# Shaping a nanobody against an archaeal UPF0201 protein

The target, UPF0201 protein AOA66_0371: MDEVDVHVEVEVNPTEDPEKVRKAVENIFGSVEFEVKTHGRGSLLIAKSKGIDGLTKLYNLLRRERIRDAARGVLFDGLEEKSTVFYLNKQVAYAGRISFSKPVAESPLGPIKVQIRCDNPRELIEWLAPKTT

The starting nanobody: QVQLVESGGGLVQPGGSLRLSCAASRSLTDDILVGWYRQAPGKERESVASHLLDFLISYADSVKGRFTISRDNAKNTVYLQMNSLKPEDTAVYYCTTKDFPTGERSWGQGTQVTVSS

The predicted pose of the binder on its target:
Amino acid sequence: MDEVDVHVEVEVNPTEDPEKVRKAVENIFGSVEFEVKTHGRGSLLIAKSKGIDGLTKLYNLLRRERIRDAARGVLFDGLEEKSTVFYLNKQVAYAGRISFSKPVAESPLGPIKVQIRCDNPRELIEWLAPKTT
Amino acid sequence: QVQLVESGGGLVQPGGSLRLSCAASRSLTDDILVGWYRQAPGKERESVASHLLDFLISYADSVKGRFTISRDNAKNTVYLQMNSLKPEDTAVYYCTTKDFPTGERSWGQGTQVTVSS
């Protein structure tokens, strides 16, 4: 069964507005269900979507910003057997754009962690971020 | 303004099979998500199956292993093979397409499937 699941985790630091962090996620993944958990002195915002429809905004943002070649490298670097994992800059996402981040320490506010699970993640990457040569 | 026309519905006994077809008025490309939804009386319309690419296929849990979605892009046709039918599969089945880049969704008029002794 070749299903696509998107799982997003992002810290909401005590000094941050949770609504702005939700907006950052929604700018990239659209309408998603959110869950909030206590995490240290702040919160962890968890968003999930199920199905191919959840990739609509990401698919189009990668093309609109002409970053498919950069995204391709990041997505393959995050490749696992049944998923790909990558990180986004939270502040850039709030502005409705995509900037890939490292897992740790690029921003004092922490990144948006994204995991896309499916049976064939290599083929998913080819669909999301084909070579533009 | 994609026109979708379903066929193949009908009355069938429990455990039986039906094959639904959906003719589309436009070319079905790799950017067109196709699918089947169903609506039983008094219930909300629910997704049954969707297909974008052979590795991007989804099924509702209630139909996994029994239903198979497929498409023939050369004929602009979407199929739903329904096996091991149960009374709870009784519904109007709708073909749908979503143009993935634009988000535009089109629906067929629906075909009735009735599973009854």
């Amino acid at each position: 069964m070749d299903e696509v699941d998107v799982h997003v985790e992002v810290e909401v630091n005590p000094t941050e507005d949770p609504e702005k962090v939700r907006k950052a996620v929604e700018n990239i993944f659209g309408s998603v269900e959110f869950e909030v958990k206590t995490h240290g002195r702040g919160s962890l915002l968890i968003a999930k979507s199920k199905g191919i429809d959840g990739l609509t905004k990401l698919y189009n943002l990668l093309r609109r910003e002409r970053i498919r070649d950069a995204a391709r490298g990041v997505l393959f670097d995050g490749l696992e057997e049944k998923s790909t994992v990558f990180y986004l800059n939270k502040q850039v996402a709030y502005a409705g754009r995509i900037s890939f981040s490292k897992p740790v320490a690029e921003s004092p506010l922490g990144p948006i962690k994204v995991q896309i699970r499916c049976d064939n993640p290599r083929e998913l990457i080819e669909w999301l971020a084909p070579k533009t040569t | 303004q994609v026109q979708l026309v379903e066929s193949g519905g009908g009355l069938v006994q429990p455990g039986g099979s039906l094959r639904l077809s959906c003719a589309a008025s436009r070319s079905l490309t790799d950017d067109i998500l196709v699918g089947w939804y169903r609506q039983a009386p008094g219930k909300e319309r629910e997704s049954v199956a969707s297909h974008l690419l052979d590795f991007l296929i989804s099924y509702a849990d209630s139909v996994k292993g029994r239903f198979t979605i497929s498409r023939d892009n050369a004929k602009n046709t979407v199929y739903l093979q329904m096996n091991s039918l149960k009374p709870e599969d009784t519904a109007v089945y709708y073909c749908t397409t979503k143009d993935f880049p634009t988000g535009e969704r089109s629906w067929g008029q629906g075909t009735q499937v009735t599973v009854s002794s």

The target site combines helical residues (Ile52, Asp53, Thr56, Tyr59, Asn60, Glu123, Leu124, Trp127) with loop residues (Met1 to Val4, Gly51, Asn120). Numbering is sequential along each chain and follows no antibody scheme.

All structures and binding outcomes here come from computation, not experiment. Each step changes the parent, the best binder so far, beginning with a nanobody that has no reliable predicted placement.

## CDR2 and the neighbouring loops

Step 1. Does Asp31Leu + Phe55Gly + Ser58Asp compromise predicted binding?

Result: Yes, it is weaker. Neither version docks convincingly, so contacts cannot explain why. The parent stays.

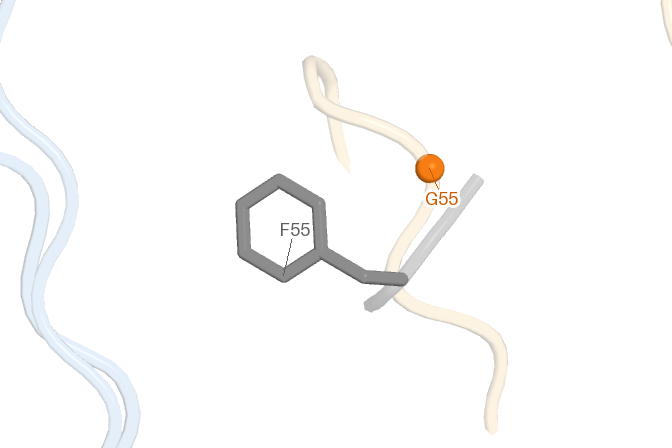
Phe55Gly, with old side chains gray, new ones orange and target residues blue throughout, though here no target residue is near enough to draw. Each close-up shows one of several predicted models, with close polar atoms joined by dashes; some don't hold up in repeat predictions, and the text doesn't count them.

Step 2. If we introduce Leu56Tyr + Ser58Thr + Pro101Gln, does predicted binding go down?

Result: No, it rises sharply. A defined pose appears, with binder Tyr56 resting against target Glu3, Val4 and Ile52 and hydrogen-bonding to Glu3 and the Ile52 backbone. Tyrosine's ring and hydroxyl plausibly suit this partly greasy, partly polar patch. Binder Thr58 and Gln101 only graze the target, but no change is tested alone. All three carry forward.

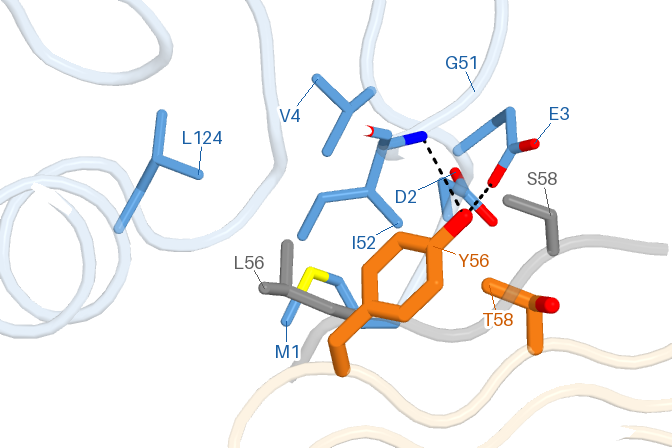
Leu56Tyr + Ser58Thr beside target Met1 to Val4 and Ile52.

Step 3. Would Tyr56Trp make a stronger or weaker candidate?

Result: Stronger, the prediction suggests. The pose shifts, and the larger ring trades target Glu3 and Val4 for Met1, Glu123, Leu124 and Trp127, keeping Ile52 and hydrogen-bonding to Glu123. Binder Leu33 and Tyr37 pick up target Met1 and Asp2, while binder Leu52 and Phe55 leave target Ile52. The broader reach of tryptophan may outweigh those losses. This becomes the parent.

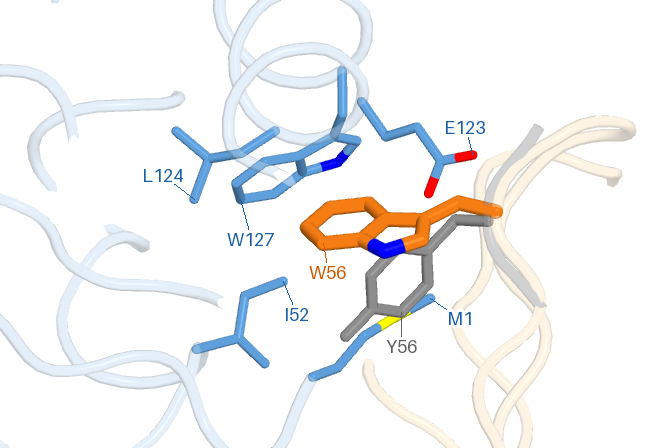
Tyr56Trp among target Met1, Ile52, Glu123, Leu124 and Trp127.

## Around the target's helices and N-terminus

Step 4. With Leu52Pro + Phe55Thr + Phe100Asp, would you call the binder stronger or weaker?

Result: Much weaker, as modelled. In the parent, binder Leu52 touches target Met1 and Trp127, Phe55 lies along target Glu123 and Glu126, and Phe100 covers target Ile52, Thr56, Tyr59 and Trp127. The variant lands elsewhere, near target Gln91 and Val92, with binder Asp100 forming a salt bridge to target Arg97. Losing three hydrophobic side chains probably costs it the original site. The parent stays.

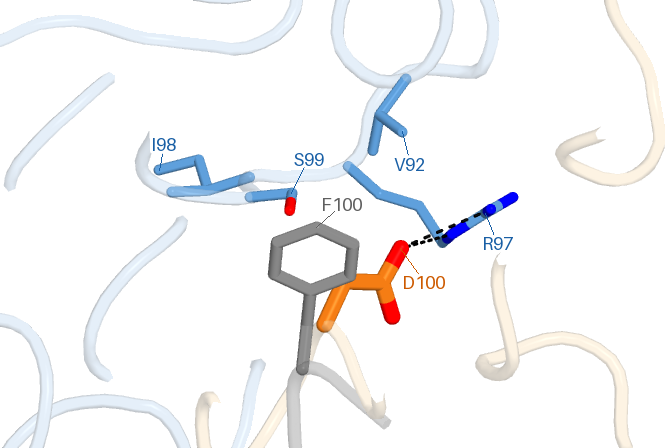
Phe100Asp near target Val92, Arg97, Ile98 and Ser99.

Step 5. Given Phe55Pro, would the binder hold on more firmly?

Result: No, far less firmly in the prediction. No dependable pose remains. Proline removes the ring that meets target Glu123 and Glu126 and also constrains the CDR2 backbone, and either effect could matter. Phe55 is kept.

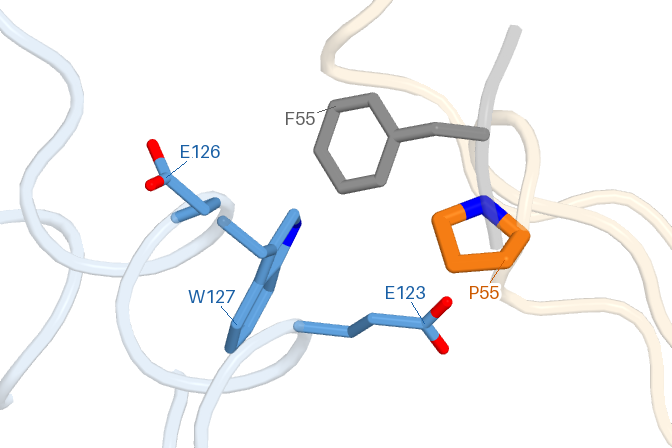
Phe55Pro beside target Glu123, Glu126 and Trp127.

Step 6. Would you expect Phe100Tyr to loosen the hold?

Result: Yes, the predicted hold loosens greatly, and the placement becomes uncertain. Binder Phe100 sits among target Ile52, Thr56, Tyr59 and Trp127, its backbone hydrogen-bonded to Asn60. An added hydroxyl may lack room or a polar partner there. The change is dropped.

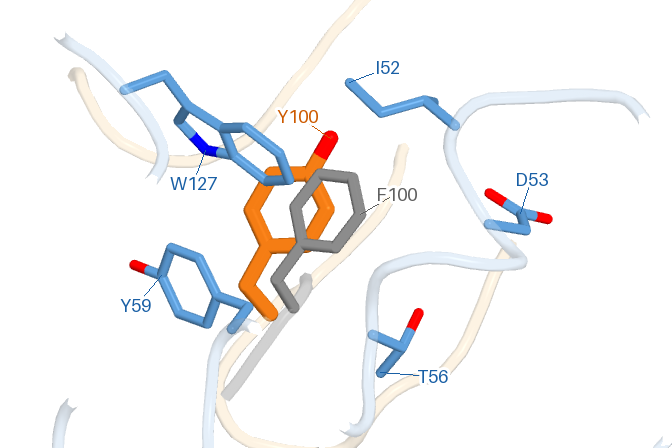
Phe100Tyr among target Ile52, Asp53, Thr56, Tyr59 and Trp127.

Step 7. Does Thr58Tyr compromise predicted binding?

Result: Yes, severely, leaving no trustworthy pose. Binder Thr58 only brushes target Met1 and Glu3, so lost contacts explain little. A bulky ring may crowd the target's N-terminus. Thr58 stays.

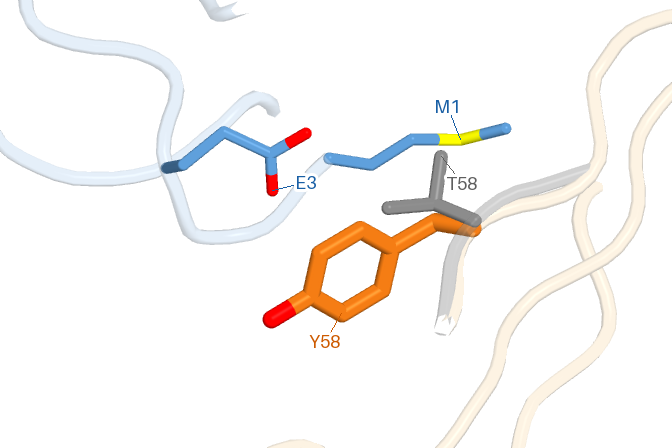
Thr58Tyr next to target Met1 and Glu3.

Step 8. If we introduce Phe100Ile, does computed binding go down?

Result: Yes, it drops steeply, again without a settled pose. Isoleucine is hydrophobic, but short and branched, and probably cannot span target Ile52, Tyr59 and Trp127 as a flat ring does. Together with step 6, this suggests that shape matters as well as greasiness. Phe100 stays.

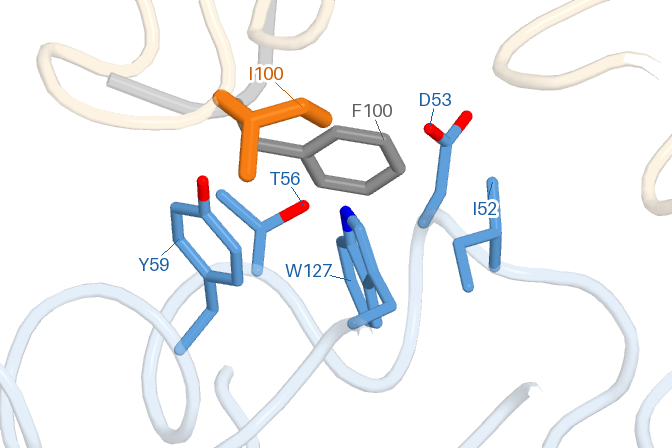
Phe100Ile among target Ile52, Asp53, Thr56, Tyr59 and Trp127.

## CDR2 and CDR3 across the site

Step 9. Would Trp56Tyr + Tyr59Arg + Lys98Tyr make a stronger or weaker candidate?

Result: Stronger, by prediction. The pose shifts, returning binder Tyr56 to target Glu3, Val4 and Ile52, while binder Phe55 gains target Ile52, Leu124 and Trp127. Phe55 thus occupies much of the surface Trp56 vacates.

Binder Tyr98 gives up lysine's salt bridge to target Asp53 but still lies against Asp53 and Thr56, hydrogen-bonding to the latter. Binder Arg59 skims target Asp2, where its predecessor made no lasting contact. Since tryptophan beats tyrosine in step 3, the preference at position 56 seems to depend on context. All three changes carry forward.

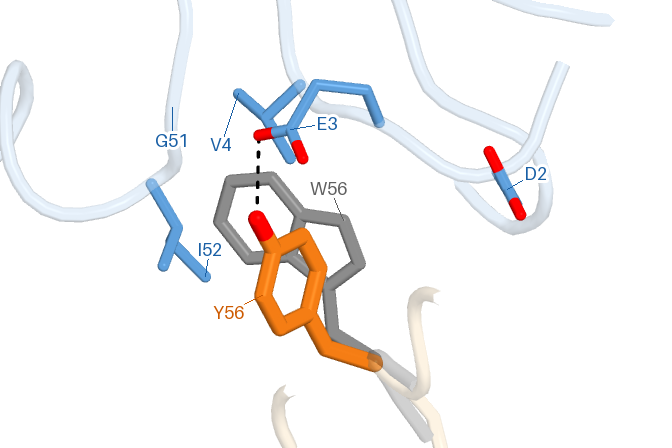
Trp56Tyr beside target Asp2, Glu3, Val4, Gly51 and Ile52.

Step 10. With Leu52Met + Gln101Ser, would you call the binder stronger or weaker?

Result: Stronger, as computed. Binder Met52 keeps leucine's contact with target Trp127 but loses target Ile52. Binder Ser101, like glutamine, stays peripheral near target Asn60. These contacts do not explain the gain. The pair joins the parent.

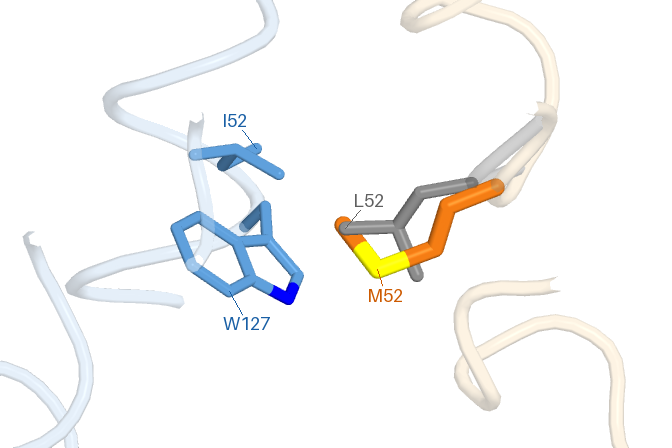
Leu52Met beside target Ile52 and Trp127.

Step 11. Given Leu28Ile + Phe100Met, would the binder hold on more firmly?

Result: No, much less firmly in the model. Binder position 28 has no persistent target contact either way. Met100 retains target Asp53, Thr56, Trp127 and the backbone bond to Asn60, but loses Ile52 and Tyr59, and CDR2 contacts rearrange. The missing ring is the likelier cause, in line with step 8. The parent stays.

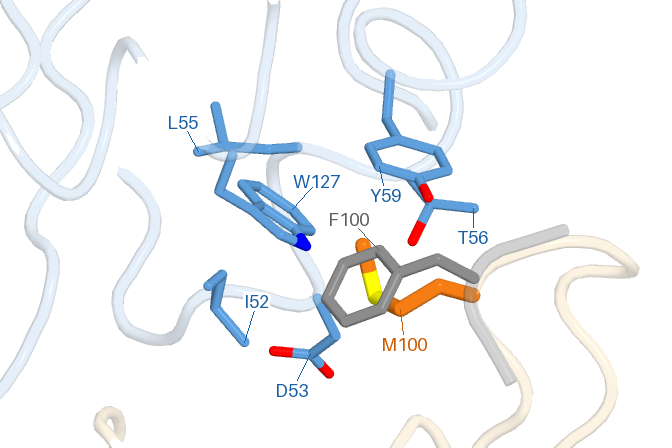
Phe100Met among target Ile52, Asp53, Thr56, Tyr59 and Trp127.

Step 12. Would you expect Tyr56Leu + Thr58Ser + Tyr98Lys to loosen the hold?

Result: Yes, the modelled hold loosens greatly. Binder Leu56 touches the same residues as tyrosine but cannot hydrogen-bond to target Glu3. Binder Ser58 adds bonds to target Asp2 and Glu3, and Lys98 restores the salt bridge to target Asp53. However, binder Phe55 leaves target Ile52 and Trp127, Phe100 loses its bond to target Asn60, and binder Asp54 approaches the like-charged target Glu123. The new polar contacts apparently cannot compensate. None of these changes is kept.

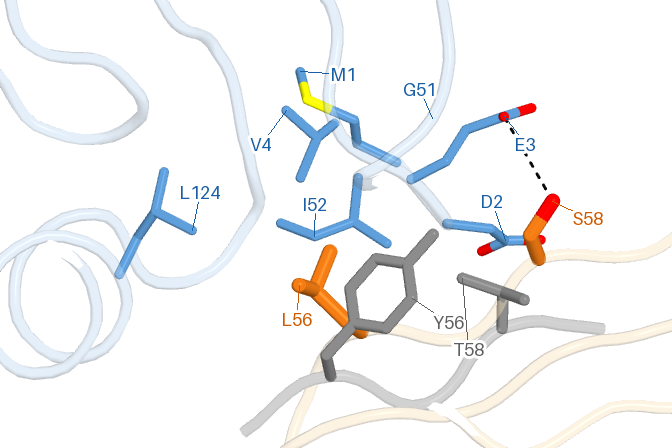
Tyr56Leu + Thr58Ser beside target Met1 to Val4 and Ile52.

Step 13. Does Phe55Leu + Tyr56Leu compromise predicted binding?

Result: Yes, heavily. The parent's two rings cover the target from Glu3 and Val4 across Ile52 to Leu124 and Trp127. The leucines make only glancing contacts, and the hydrogen bond to target Glu3 disappears. They seem too small to cover this surface together. The parent stays.

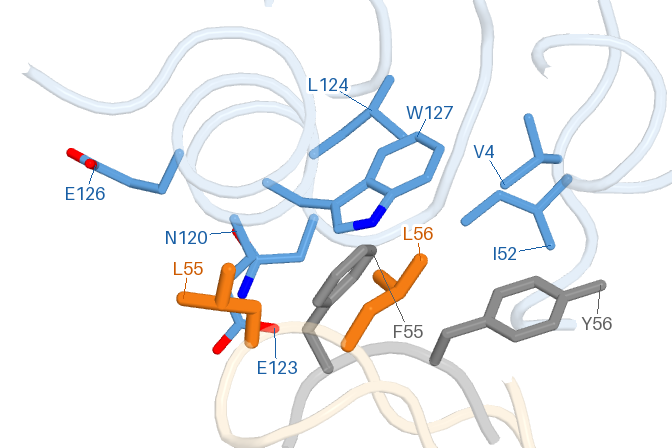
Phe55Leu + Tyr56Leu near target Val4, Ile52, Glu123, Leu124 and Trp127.

Step 14. If we introduce Leu33Ile + Phe55Trp + Gly103Tyr, does predicted binding go down?

Result: Yes, it falls a long way, and the model cannot place the binder reliably. In the parent, binder Leu33 and Phe55 both meet target Ile52, while Gly103 grazes target Thr56. New branching or bulk could disturb any of these positions. All three changes are dropped.

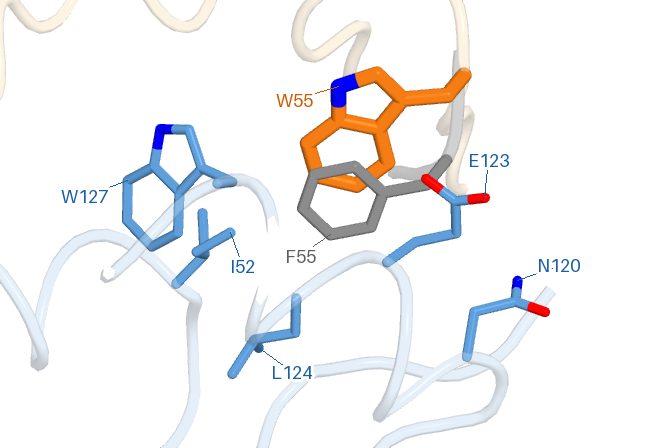
Phe55Trp among target Ile52, Asn120, Glu123, Leu124 and Trp127.

Step 15. Would Tyr98Thr make a stronger or weaker candidate?

Result: Far weaker, the prediction suggests. Binder Thr98 scarcely reaches target Asp53 and Thr56 and loses the hydrogen bond to Thr56, while CDR2 contacts also rearrange. Lysine and tyrosine both make that bond, so length probably matters more than simply having a hydroxyl. Tyr98 stays.

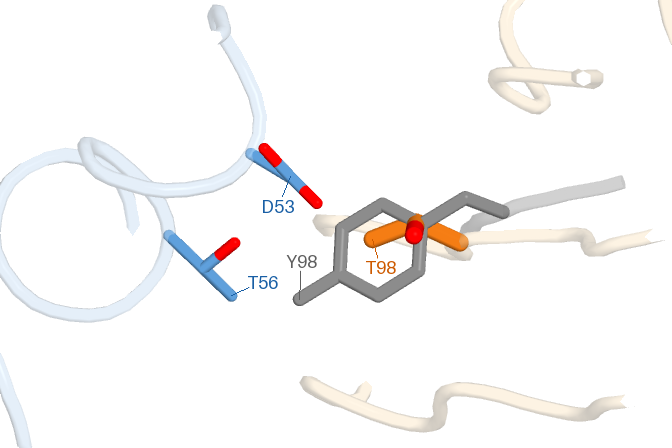
Tyr98Thr beside target Asp53 and Thr56.

## The whole interface

The best design comes from step 10 and carries Leu52Met + Leu56Tyr + Ser58Thr + Tyr59Arg + Lys98Tyr + Pro101Ser. It has a well-defined modelled interface and is predicted to bind far better than the start.

Its sequence: QVQLVESGGGLVQPGGSLRLSCAASRSLTDDILVGWYRQAPGKERESVASHMLDFYITRADSVKGRFTISRDNAKNTVYLQMNSLKPEDTAVYYCTTYDFSTGERSWGQGTQVTVSS

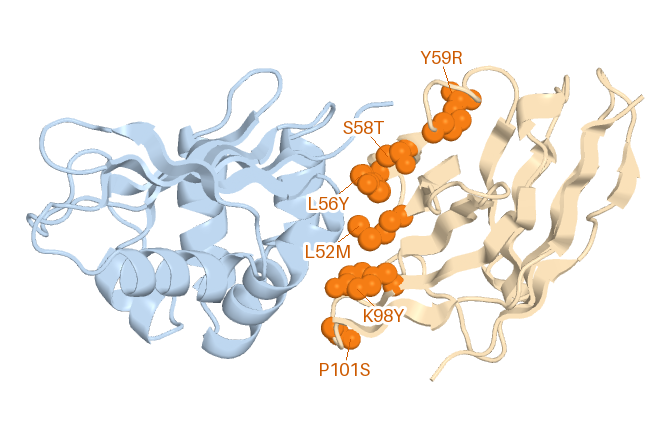
The final complex, with the target pale blue, the binder pale orange and side chains that differ from the start as orange spheres.

The predictions favor a hydrophobic core around target Ile52 and Trp127, carried by binder Phe55 and Phe100 and supported by Leu33, Met52 and Leu53. Position 56 does best with an aromatic side chain that can hydrogen-bond, here tyrosine reaching target Glu3. Position 98 favors a long side chain that bonds to target Thr56, while binder Arg105 supplies a salt bridge to target Asp53.

They argue against replacing Phe100, even with tyrosine, and against proline at 55, a bulky ring at 58 or a short side chain at 98. Other replacements of Phe55, and leucine at 56, also fare poorly, though only in combinations. New polar contacts appear to be a poor trade when they come with a disturbed aromatic core.